Student: The target is ferrous iron transport protein A from Corynebacterium. Its site spans a strand surface, an acidic loop carrying a histidine, and a neighboring helix and loop.

Target sequence: MIAILAEMEKGQRGRLDGIDHDNVSPECYRRFSQLGFREGCSIEITHHTAGGGVVVRVGSSRYALDAHTARAMRLQV

Starting antibody Fv: VH: EVQLVESGGGLVQPKGSLKLSCAASGFSTKYITFNWVRQAPGKGLEWVARIRTKAKNYVTYYADSVKDRFTISRDDSQSMLYLQMNNLKTEDTAMYYCVRDIFNYWGQGTSVTVSS VL: DIQMTQSPASLSASVGETVTITCRASGNIKGYLAWFQQKQGKSPQLLVYNADLLRDGVPSRFSGSGSGTQYSLKINSLQPEDFGSYYCQHRGSYPYTFGGGTKLEIK

A model of the two together, with the target as the first chain:
Amino acid sequence: MIAILAEMEKGQRGRLDGIDHDNVSPECYRRFSQLGFREGCSIEITHHTAGGGVVVRVGSSRYALDAHTARAMRLQV
Amino acid sequence: EVQLVESGGGLVQPKGSLKLSCAASGFSTKYITFNWVRQAPGKGLEWVARIRTKAKNYVTYYADSVKDRFTISRDDSQSMLYLQMNNLKTEDTAMYYCVRDIFNYWGQGTSVTVSS
Amino acid sequence: DIQMTQSPASLSASVGETVTITCRASGNIKGYLAWFQQKQGKSPQLLVYNADLLRDGVPSRFSGSGSGTQYSLKINSLQPEDFGSYYCQHRGSYPYTFGGGTKLEIK
Repeated sequence: MIAILAEMEKGQRGRLDGIDHDNVSPECYRRFSQLGFREGCSIEITHHTAGGGVVVRVGSSRYALDAHTARAMRLQV
Repeated sequence: EVQLVESGGGLVQPKGSLKLSCAASGFSTKYITFNWVRQAPGKGLEWVARIRTKAKNYVTYYADSVKDRFTISRDDSQSMLYLQMNNLKTEDTAMYYCVRDIFNYWGQGTSVTVSS
Repeated sequence: DIQMTQSPASLSASVGETVTITCRASGNIKGYLAWFQQKQGKSPQLLVYNADLLRDGVPSRFSGSGSGTQYSLKINSLQPEDFGSYYCQHRGSYPYTFGGGTKLEIK
């Protein structure tokens, strides 16, 4: 089952299926890859933020993603 | 596993019509953008069409060579992608591939031959 | 429309050699470039996206580089399984277009 990161609930987990390339620049995509956002990586939703963003955990690190980014990420749940 | 299986190819006369299907399995199609890519015998690759998700209002894009003759569509409830091809020309002869996302998963292709 | 000029059109090389394939775009594609490998009778497979990001499972002897209008795919230490056709594709704007391809043959 594929879910959009922005629509997932606190405490849910999934594996990254992909990032929507139509609206994500190569520079931005490269930055996410360097942070560990690669196909199949495990992502857990920690909490939602004001403005529609989300805080996620990838490995031992936490990242705050804005609403645009969270809508661009698909997870296999 | 992710699988894309094209069908509906065959031999058709010029100015005829054909509808290709792509059956998707191993993933939910709801959030996935799809493409058709074709390859004429002995030739290179040509992108044909792209269809976005429901969240993007199913917006479609076409190569100029097929615009107004081909229609890409999808049915997420049945995990199907379609290519309606009208007013076919001999230059439409090709293997047609169903492709998802950033072109990371390709079907095996279905062959279309447009000949008198 | 942005045109992709891929070179060379064909290339003969021996196992163990290093080869480079290039693509030039007629306008700035801002790194929205992918490389594909197609073996005889098979569907294309994505190797590199966004100019230099290797797809998981692709051997590290493959590398992509470039920016703006000039892009390259380098294959170090060629293996028997690397022979086939290679295509670049831009996604900087619609329509998406492929380069003309490079047929890499064993010498």

How should I read the results?

Tutor: None of these binders has been made or assayed, so structures and binding effects are all predictions. Each mutant is compared with the parent, the best design so far. Numbering is sequential along each chain, and residues without a heavy-chain or light-chain label belong to the target.

Student: What does heavy-chain Tyr31His + light-chain Arg91Tyr do?

Tutor: It ranks higher and becomes the parent. In CDR-H1, heavy-chain His31 keeps Ile2 and Ile4 and adds Ala3, giving up the tyrosine's Arg74 contact and hydrogen bond to Glu7. In CDR-L3, light-chain Tyr91 rests against His21, where arginine had no stable partner. Either change could be responsible.

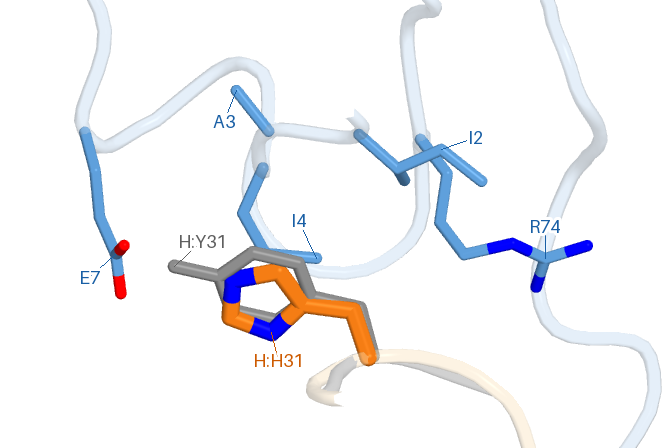
Heavy-chain Tyr31His near Ile2, Ala3, Ile4, Glu7 and Arg74, with the old side chain gray, the new orange and target residues blue. Here and below, any dashes link polar atoms that lie close in one sampled model; the text goes by what most predictions agree on, which may be fewer bonds.

Student: And light-chain Tyr32Gln + Tyr96Ile?

Tutor: Computed binding goes down sharply. In the parent, light-chain Tyr32 of CDR-L1 lies against Pro26, and light-chain Tyr96 of CDR-L3 grazes His21 and Asp22. Without these rings the complex cannot be placed reliably, so individual effects are unclear.

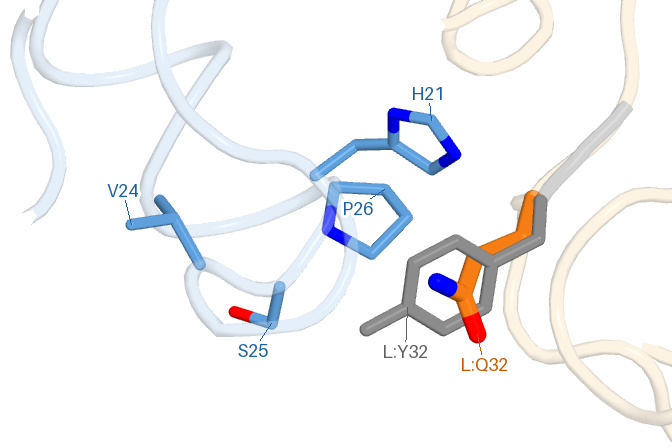
Light-chain Tyr32Gln near His21 and Pro26, overlaid on the parent's pose.

Student: What about heavy-chain Arg100His + light-chain Tyr49Phe?

Tutor: It ranks far lower. Histidine in CDR-H3 loses the arginine's salt bridge to Asp17, and several CDR-H1 contacts with Ile2 disappear. Light-chain Phe49, a framework residue, keeps Tyr29 and adds His21, so the heavy-chain losses seem the likelier cause.

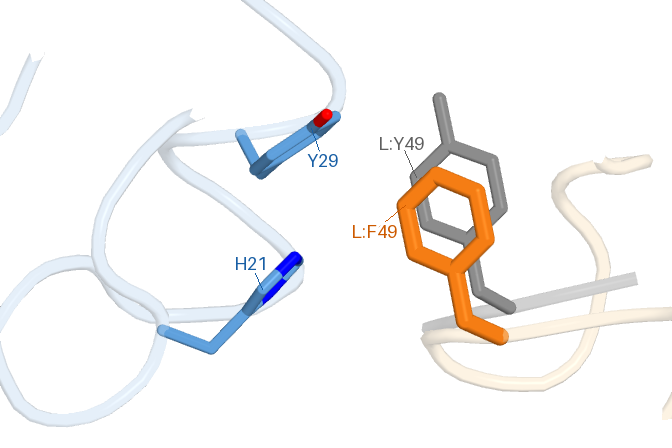
Light-chain Tyr49Phe beside His21 and Tyr29.

Student: How does light-chain Tyr91Asp fare?

Tutor: It is a poorer predicted binder. Aspartate still meets His21 and even adds a backbone hydrogen bond there. I infer that this cannot replace a broad aromatic surface.

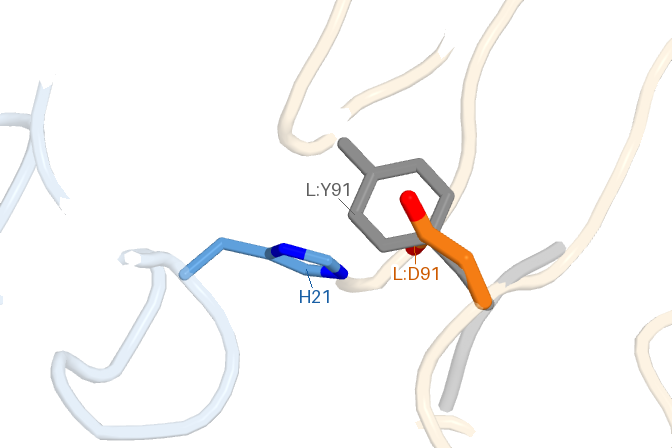
Light-chain Tyr91Asp beside His21.

Student: And heavy-chain Ser28Thr + light-chain Tyr94His?

Tutor: The pair is predicted to be advantageous and is carried forward. Threonine in CDR-H1 preserves serine's hydrogen bond to the Ile2 backbone and, larger by a methyl group, also reaches Met1. Histidine in CDR-L3 gives up a faint Asp22 contact. Meanwhile light-chain Tyr32 and heavy-chain Asp101 settle against His21. The mutations' shares cannot be separated.

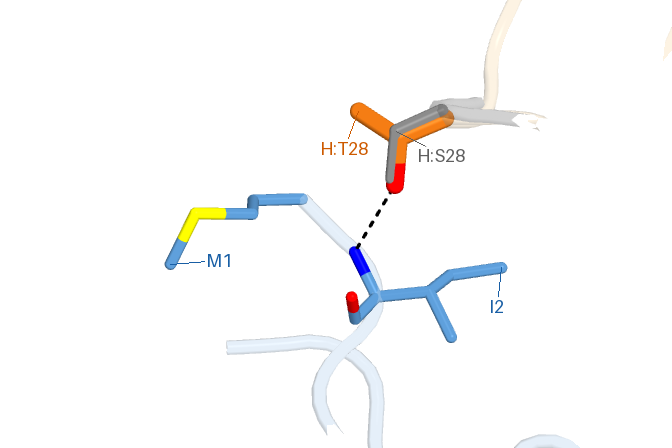
Heavy-chain Ser28Thr beside Met1 and Ile2.

Student: What happens with heavy-chain Arg50Asp + light-chain Tyr96Trp?

Tutor: The prediction is severely damaging. Reversing the charge in CDR-H2 removes a salt bridge to Asp22, and heavy-chain Arg52 loses Asp20, although heavy-chain Lys56 now pairs with both acids. Tryptophan only brushes His21, to which the tyrosine was hydrogen-bonded.

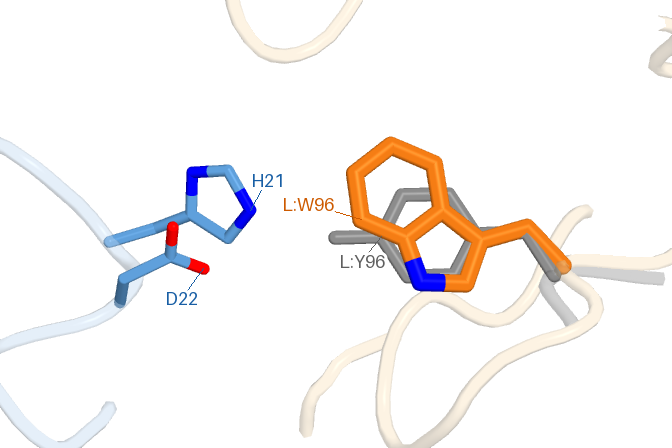
Light-chain Tyr96Trp near His21 and Asp22.

Student: And light-chain Asn50Trp + Tyr91Arg?

Tutor: This mutant ranks much lower. Tryptophan in CDR-L2 keeps asparagine's Pro26 contact and backbone hydrogen bond to Arg30, adding His21 and Tyr29. The restored arginine touches His21 as tyrosine did, but light-chain Tyr32 and heavy-chain Asp101 lose it. Disturbed packing around His21 may outweigh the additions.

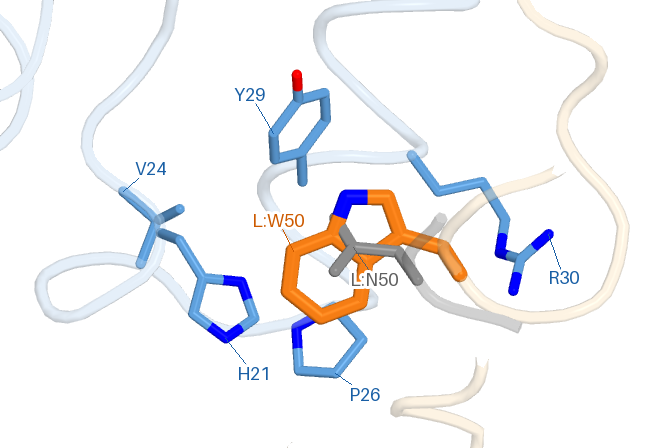
Light-chain Asn50Trp among His21, Pro26, Tyr29 and Arg30.

Student: What about heavy-chain Ile102Gly, in CDR-H3?

Tutor: Computed binding goes up, making this the parent. The contacts do not explain why: glycine hardly reaches His21, where isoleucine packed, and heavy-chain Asp101 leaves His21 to sit near the like-charged Asp20 and Asp22. Perhaps glycine relieves crowding or loop strain.

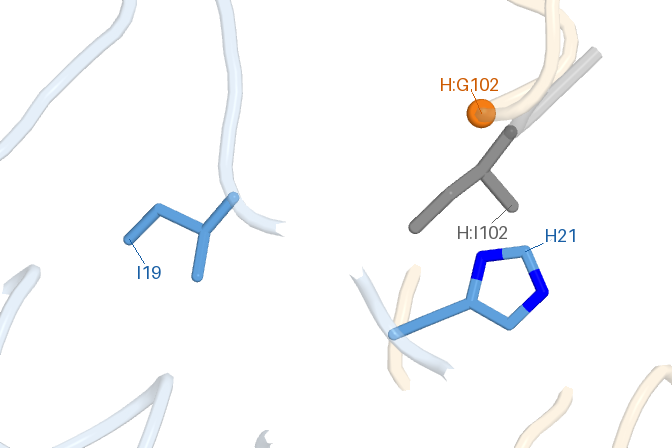
Heavy-chain Ile102Gly near Ile19 and His21.

Student: And light-chain Tyr49Arg + Leu54Asp?

Tutor: It is a better predicted binder, and both mutations stay. Arginine keeps the packing against Tyr29 and adds a hydrogen bond to it. In CDR-L2, where leucine had no lasting contact, aspartate forms a salt bridge and a backbone hydrogen bond with Arg38. Together these apparently outweigh the lost hydrogen bonds from heavy-chain Tyr105 to Glu39 and light-chain Asn50 to Arg30.

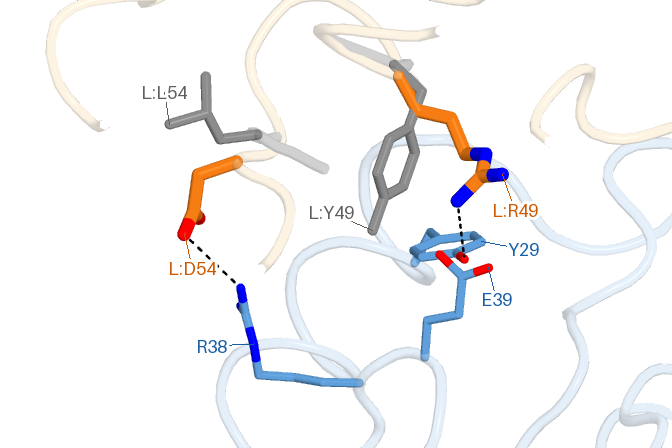
Light-chain Tyr49Arg + Leu54Asp near Tyr29, Arg38 and Glu39.

Student: What does light-chain Tyr91Gly do?

Tutor: It ranks far below the parent. Glycine retains only a trace of the His21 contact, and light-chain Tyr32 and Tyr96 lose their hold on that histidine too, the latter switching to Asp22. This suggests that the ring also organizes its neighbors.

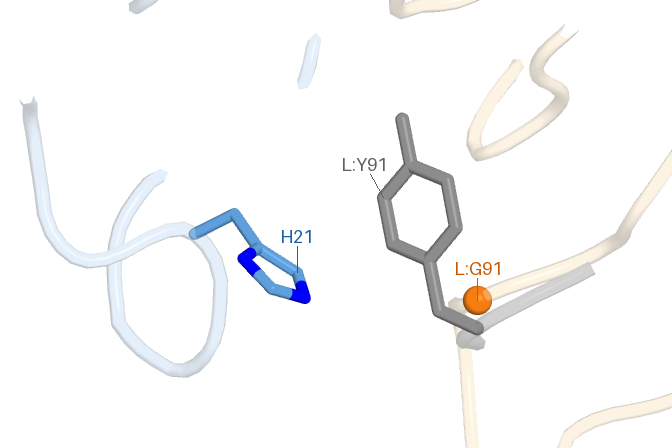
Light-chain Tyr91Gly beside His21.

Student: And heavy-chain Asn104Thr + light-chain Arg49Tyr?

Tutor: Computed binding drops steeply. Threonine in CDR-H3 loses asparagine's hydrogen bond to Glu39. The returning tyrosine leans on Tyr29 without arginine's hydrogen bond, and light-chain Asp54 loses its salt bridge to Arg38. These polar links may support one another.

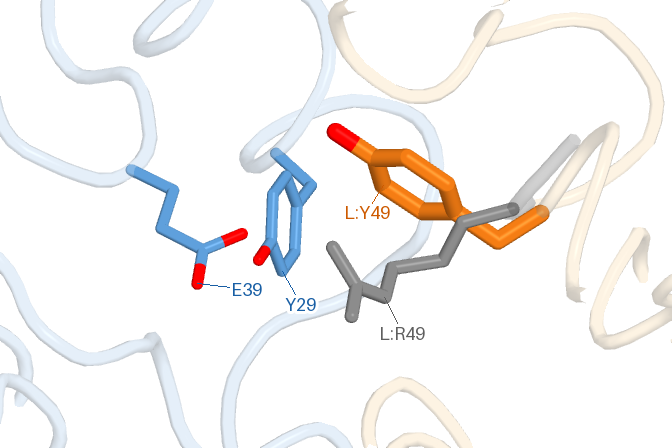
Light-chain Arg49Tyr near Tyr29 and Glu39.

Student: How about heavy-chain Asp101Pro + Asn104Arg?

Tutor: It is predicted to be highly damaging, and no dependable binding geometry emerges. The aspartate sat near Asp20 and Asp22, and the asparagine bonded to Glu39, so both charge changes look sensible on paper. Proline's rigidity or arginine's bulk might distort CDR-H3, but that is conjecture.

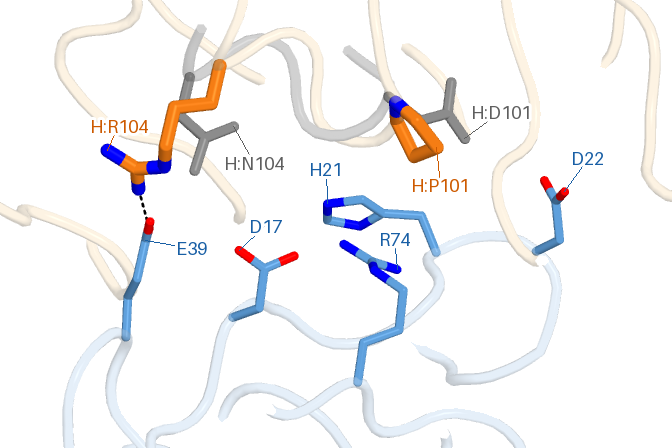
Heavy-chain Asp101Pro + Asn104Arg near Asp17, His21, Asp22, Glu39 and Arg74.

Student: And heavy-chain Tyr105Leu + light-chain Gly31Phe?

Tutor: This is a much poorer predicted binder. Leucine in CDR-H3 drops a marginal Glu39 contact, while phenylalanine in CDR-L1 covers Pro26 and Glu27, where glycine only skimmed Pro26. Those contacts hardly account for the result; altered loop shapes might.

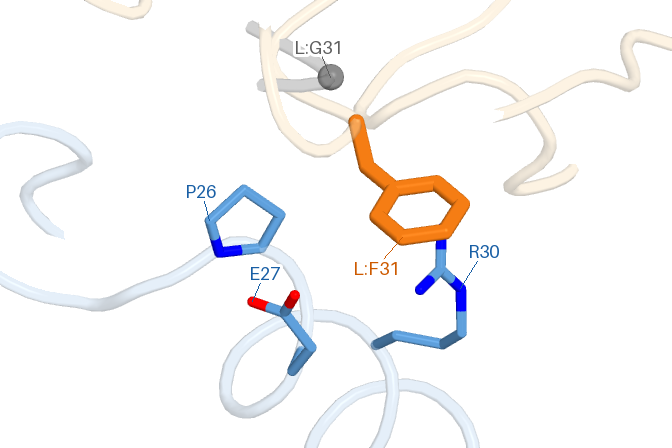
Light-chain Gly31Phe near Pro26, Glu27 and Arg30.

Student: What about light-chain Tyr32His + Tyr96Leu?

Tutor: The ranking falls a long way. The smaller histidine ring keeps Pro26 but no longer spans to His21, and leucine cannot supply tyrosine's hydrogen bond to His21. Light-chain Arg49 picks up that histidine, apparently without compensating.

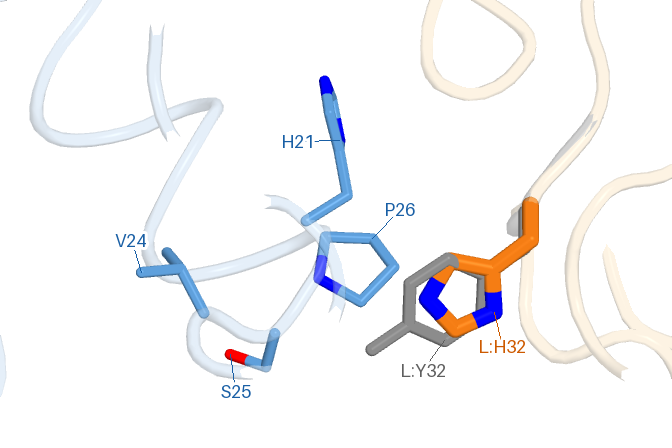
Light-chain Tyr32His near His21 and Pro26.

Student: And heavy-chain Arg52Gln + light-chain Tyr91Leu?

Tutor: Computed binding goes down. Neutral glutamine in CDR-H2 trades salt bridges with Asp20 and Asp22 for a hydrogen bond to Asp22, though heavy-chain Lys56 takes over at Asp20. Leucine scarcely meets His21, and light-chain Tyr32 again loses it.

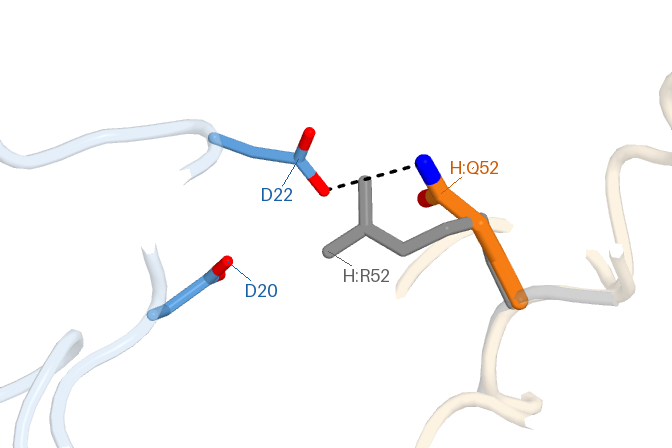
Heavy-chain Arg52Gln beside Asp20 and Asp22.

Student: How does heavy-chain Ile32Leu + light-chain Tyr96Ile compare?

Tutor: It ranks much lower. Leucine in CDR-H1, branched differently from isoleucine, keeps Arg74 but misses Ile2. Light-chain Ile96 lacks the hydroxyl that bonded to His21, and light-chain Tyr32 slips off His21 too. A new salt bridge from heavy-chain Asp101 to Arg74 does not rescue the pair.

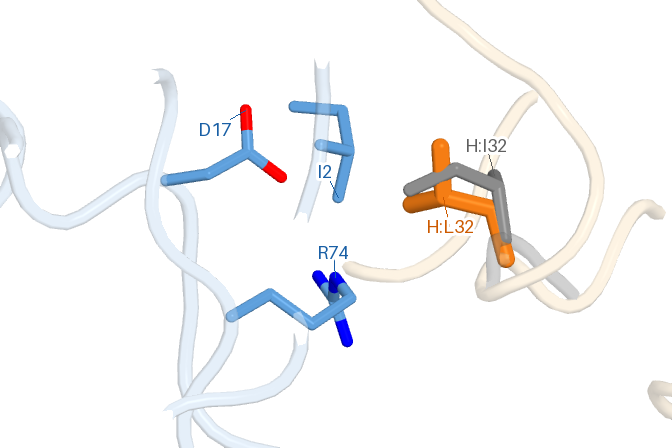
Heavy-chain Ile32Leu near Ile2, Asp17 and Arg74.

Student: And light-chain Tyr32Leu + Arg49Trp?

Tutor: Predicted binding is far weaker, and the antibody docks differently. Leucine leaves the tyrosine's place at His21 and Pro26 and just grazes Val77. Tryptophan lies against Ala3, Met8 and Gln12 instead of Tyr29. These contacts reflect the relocation, so they say little about fit at the original site.

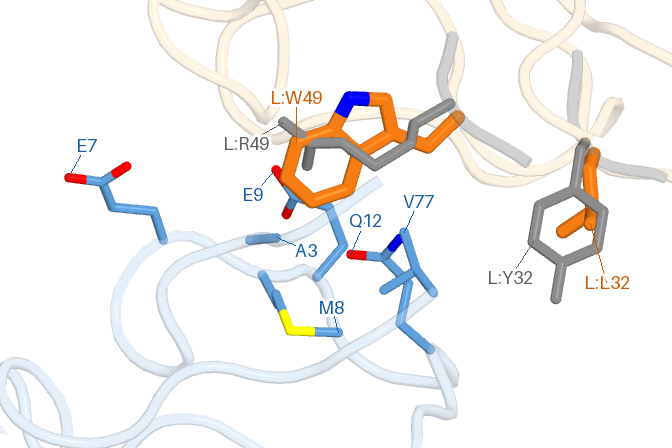
Light-chain Tyr32Leu + Arg49Trp near Ala3, Met8, Gln12 and Val77, with the parent overlaid on the new pose.

Student: What about heavy-chain Thr28Val + Arg52Ser?

Tutor: This pair is predicted to be very damaging. Valine keeps Met1 but, lacking threonine's hydroxyl, loses the hydrogen bond to the Ile2 backbone. Serine is short and uncharged, and the salt bridges to Asp20 and Asp22 vanish. The link between light-chain Asp54 and Arg38 also loses its salt bridge.

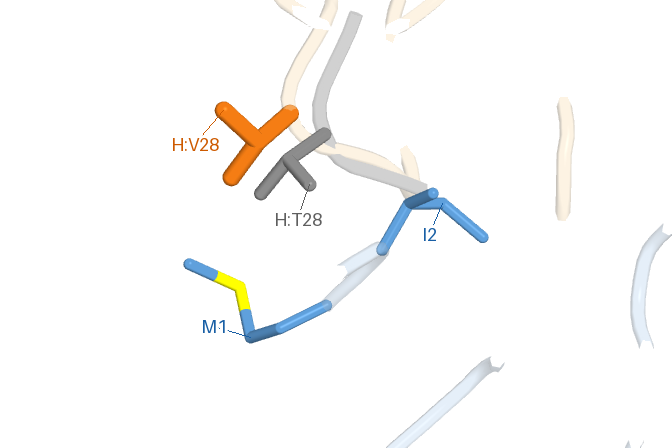
Heavy-chain Thr28Val beside Met1 and Ile2.

Student: Which design comes out best overall?

Tutor: The one carrying heavy-chain Ser28Thr + Tyr31His + Ile102Gly and light-chain Tyr49Arg + Leu54Asp + Arg91Tyr + Tyr94His. It ranks far higher than the start, and its interface is predicted with confidence.

Final sequences: VH: EVQLVESGGGLVQPKGSLKLSCAASGFTTKHITFNWVRQAPGKGLEWVARIRTKAKNYVTYYADSVKDRFTISRDDSQSMLYLQMNNLKTEDTAMYYCVRDGFNYWGQGTSVTVSS VL: DIQMTQSPASLSASVGETVTITCRASGNIKGYLAWFQQKQGKSPQLLVRNADLDRDGVPSRFSGSGSGTQYSLKINSLQPEDFGSYYCQHYGSHPYTFGGGTKLEIK

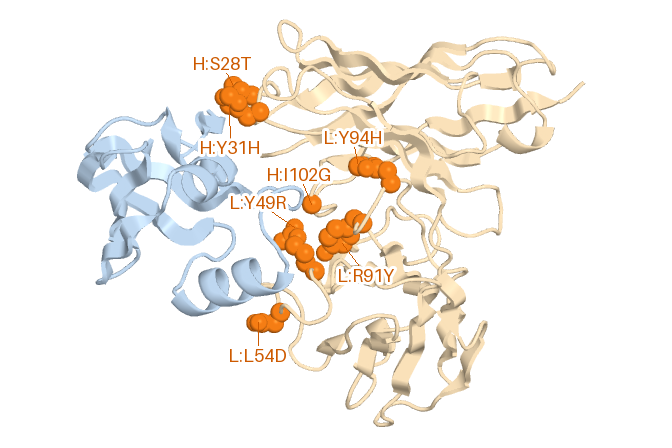
The final complex, with the target pale blue, the binder pale orange and side chains that differ from the start as orange spheres.

Student: So what does this target want from a binder?

Tutor: The predictions favor tyrosines around His21: light-chain Tyr91 against it, Tyr32 spanning it and Pro26, and Tyr96 hydrogen-bonding to it. Nearby, heavy-chain position 102 does better with glycine than isoleucine.

They also favor complementary charges: heavy-chain Arg50 and Arg52 at Asp22 and Asp20, heavy-chain Arg100 at Asp17, light-chain Asp52 at Arg30, and light-chain Asp54 and Asp56 at Arg38. Light-chain Arg49 both packs with and hydrogen-bonds to Tyr29, while heavy-chain Asn104 and light-chain Arg55 offer polar partners to Glu39. Along Met1 to Ile4, the favored design uses heavy-chain Thr28 for its hydroxyl, with heavy-chain Phe27, His31 and Ile32 supplying packing.

The predictions argue against replacing those light-chain tyrosines, removing the arginines that face acids, or adding bulky rings merely to gain contact. Most of this evidence comes from paired mutations; only the preferences at light-chain 91 and heavy-chain 102 are seen in isolation.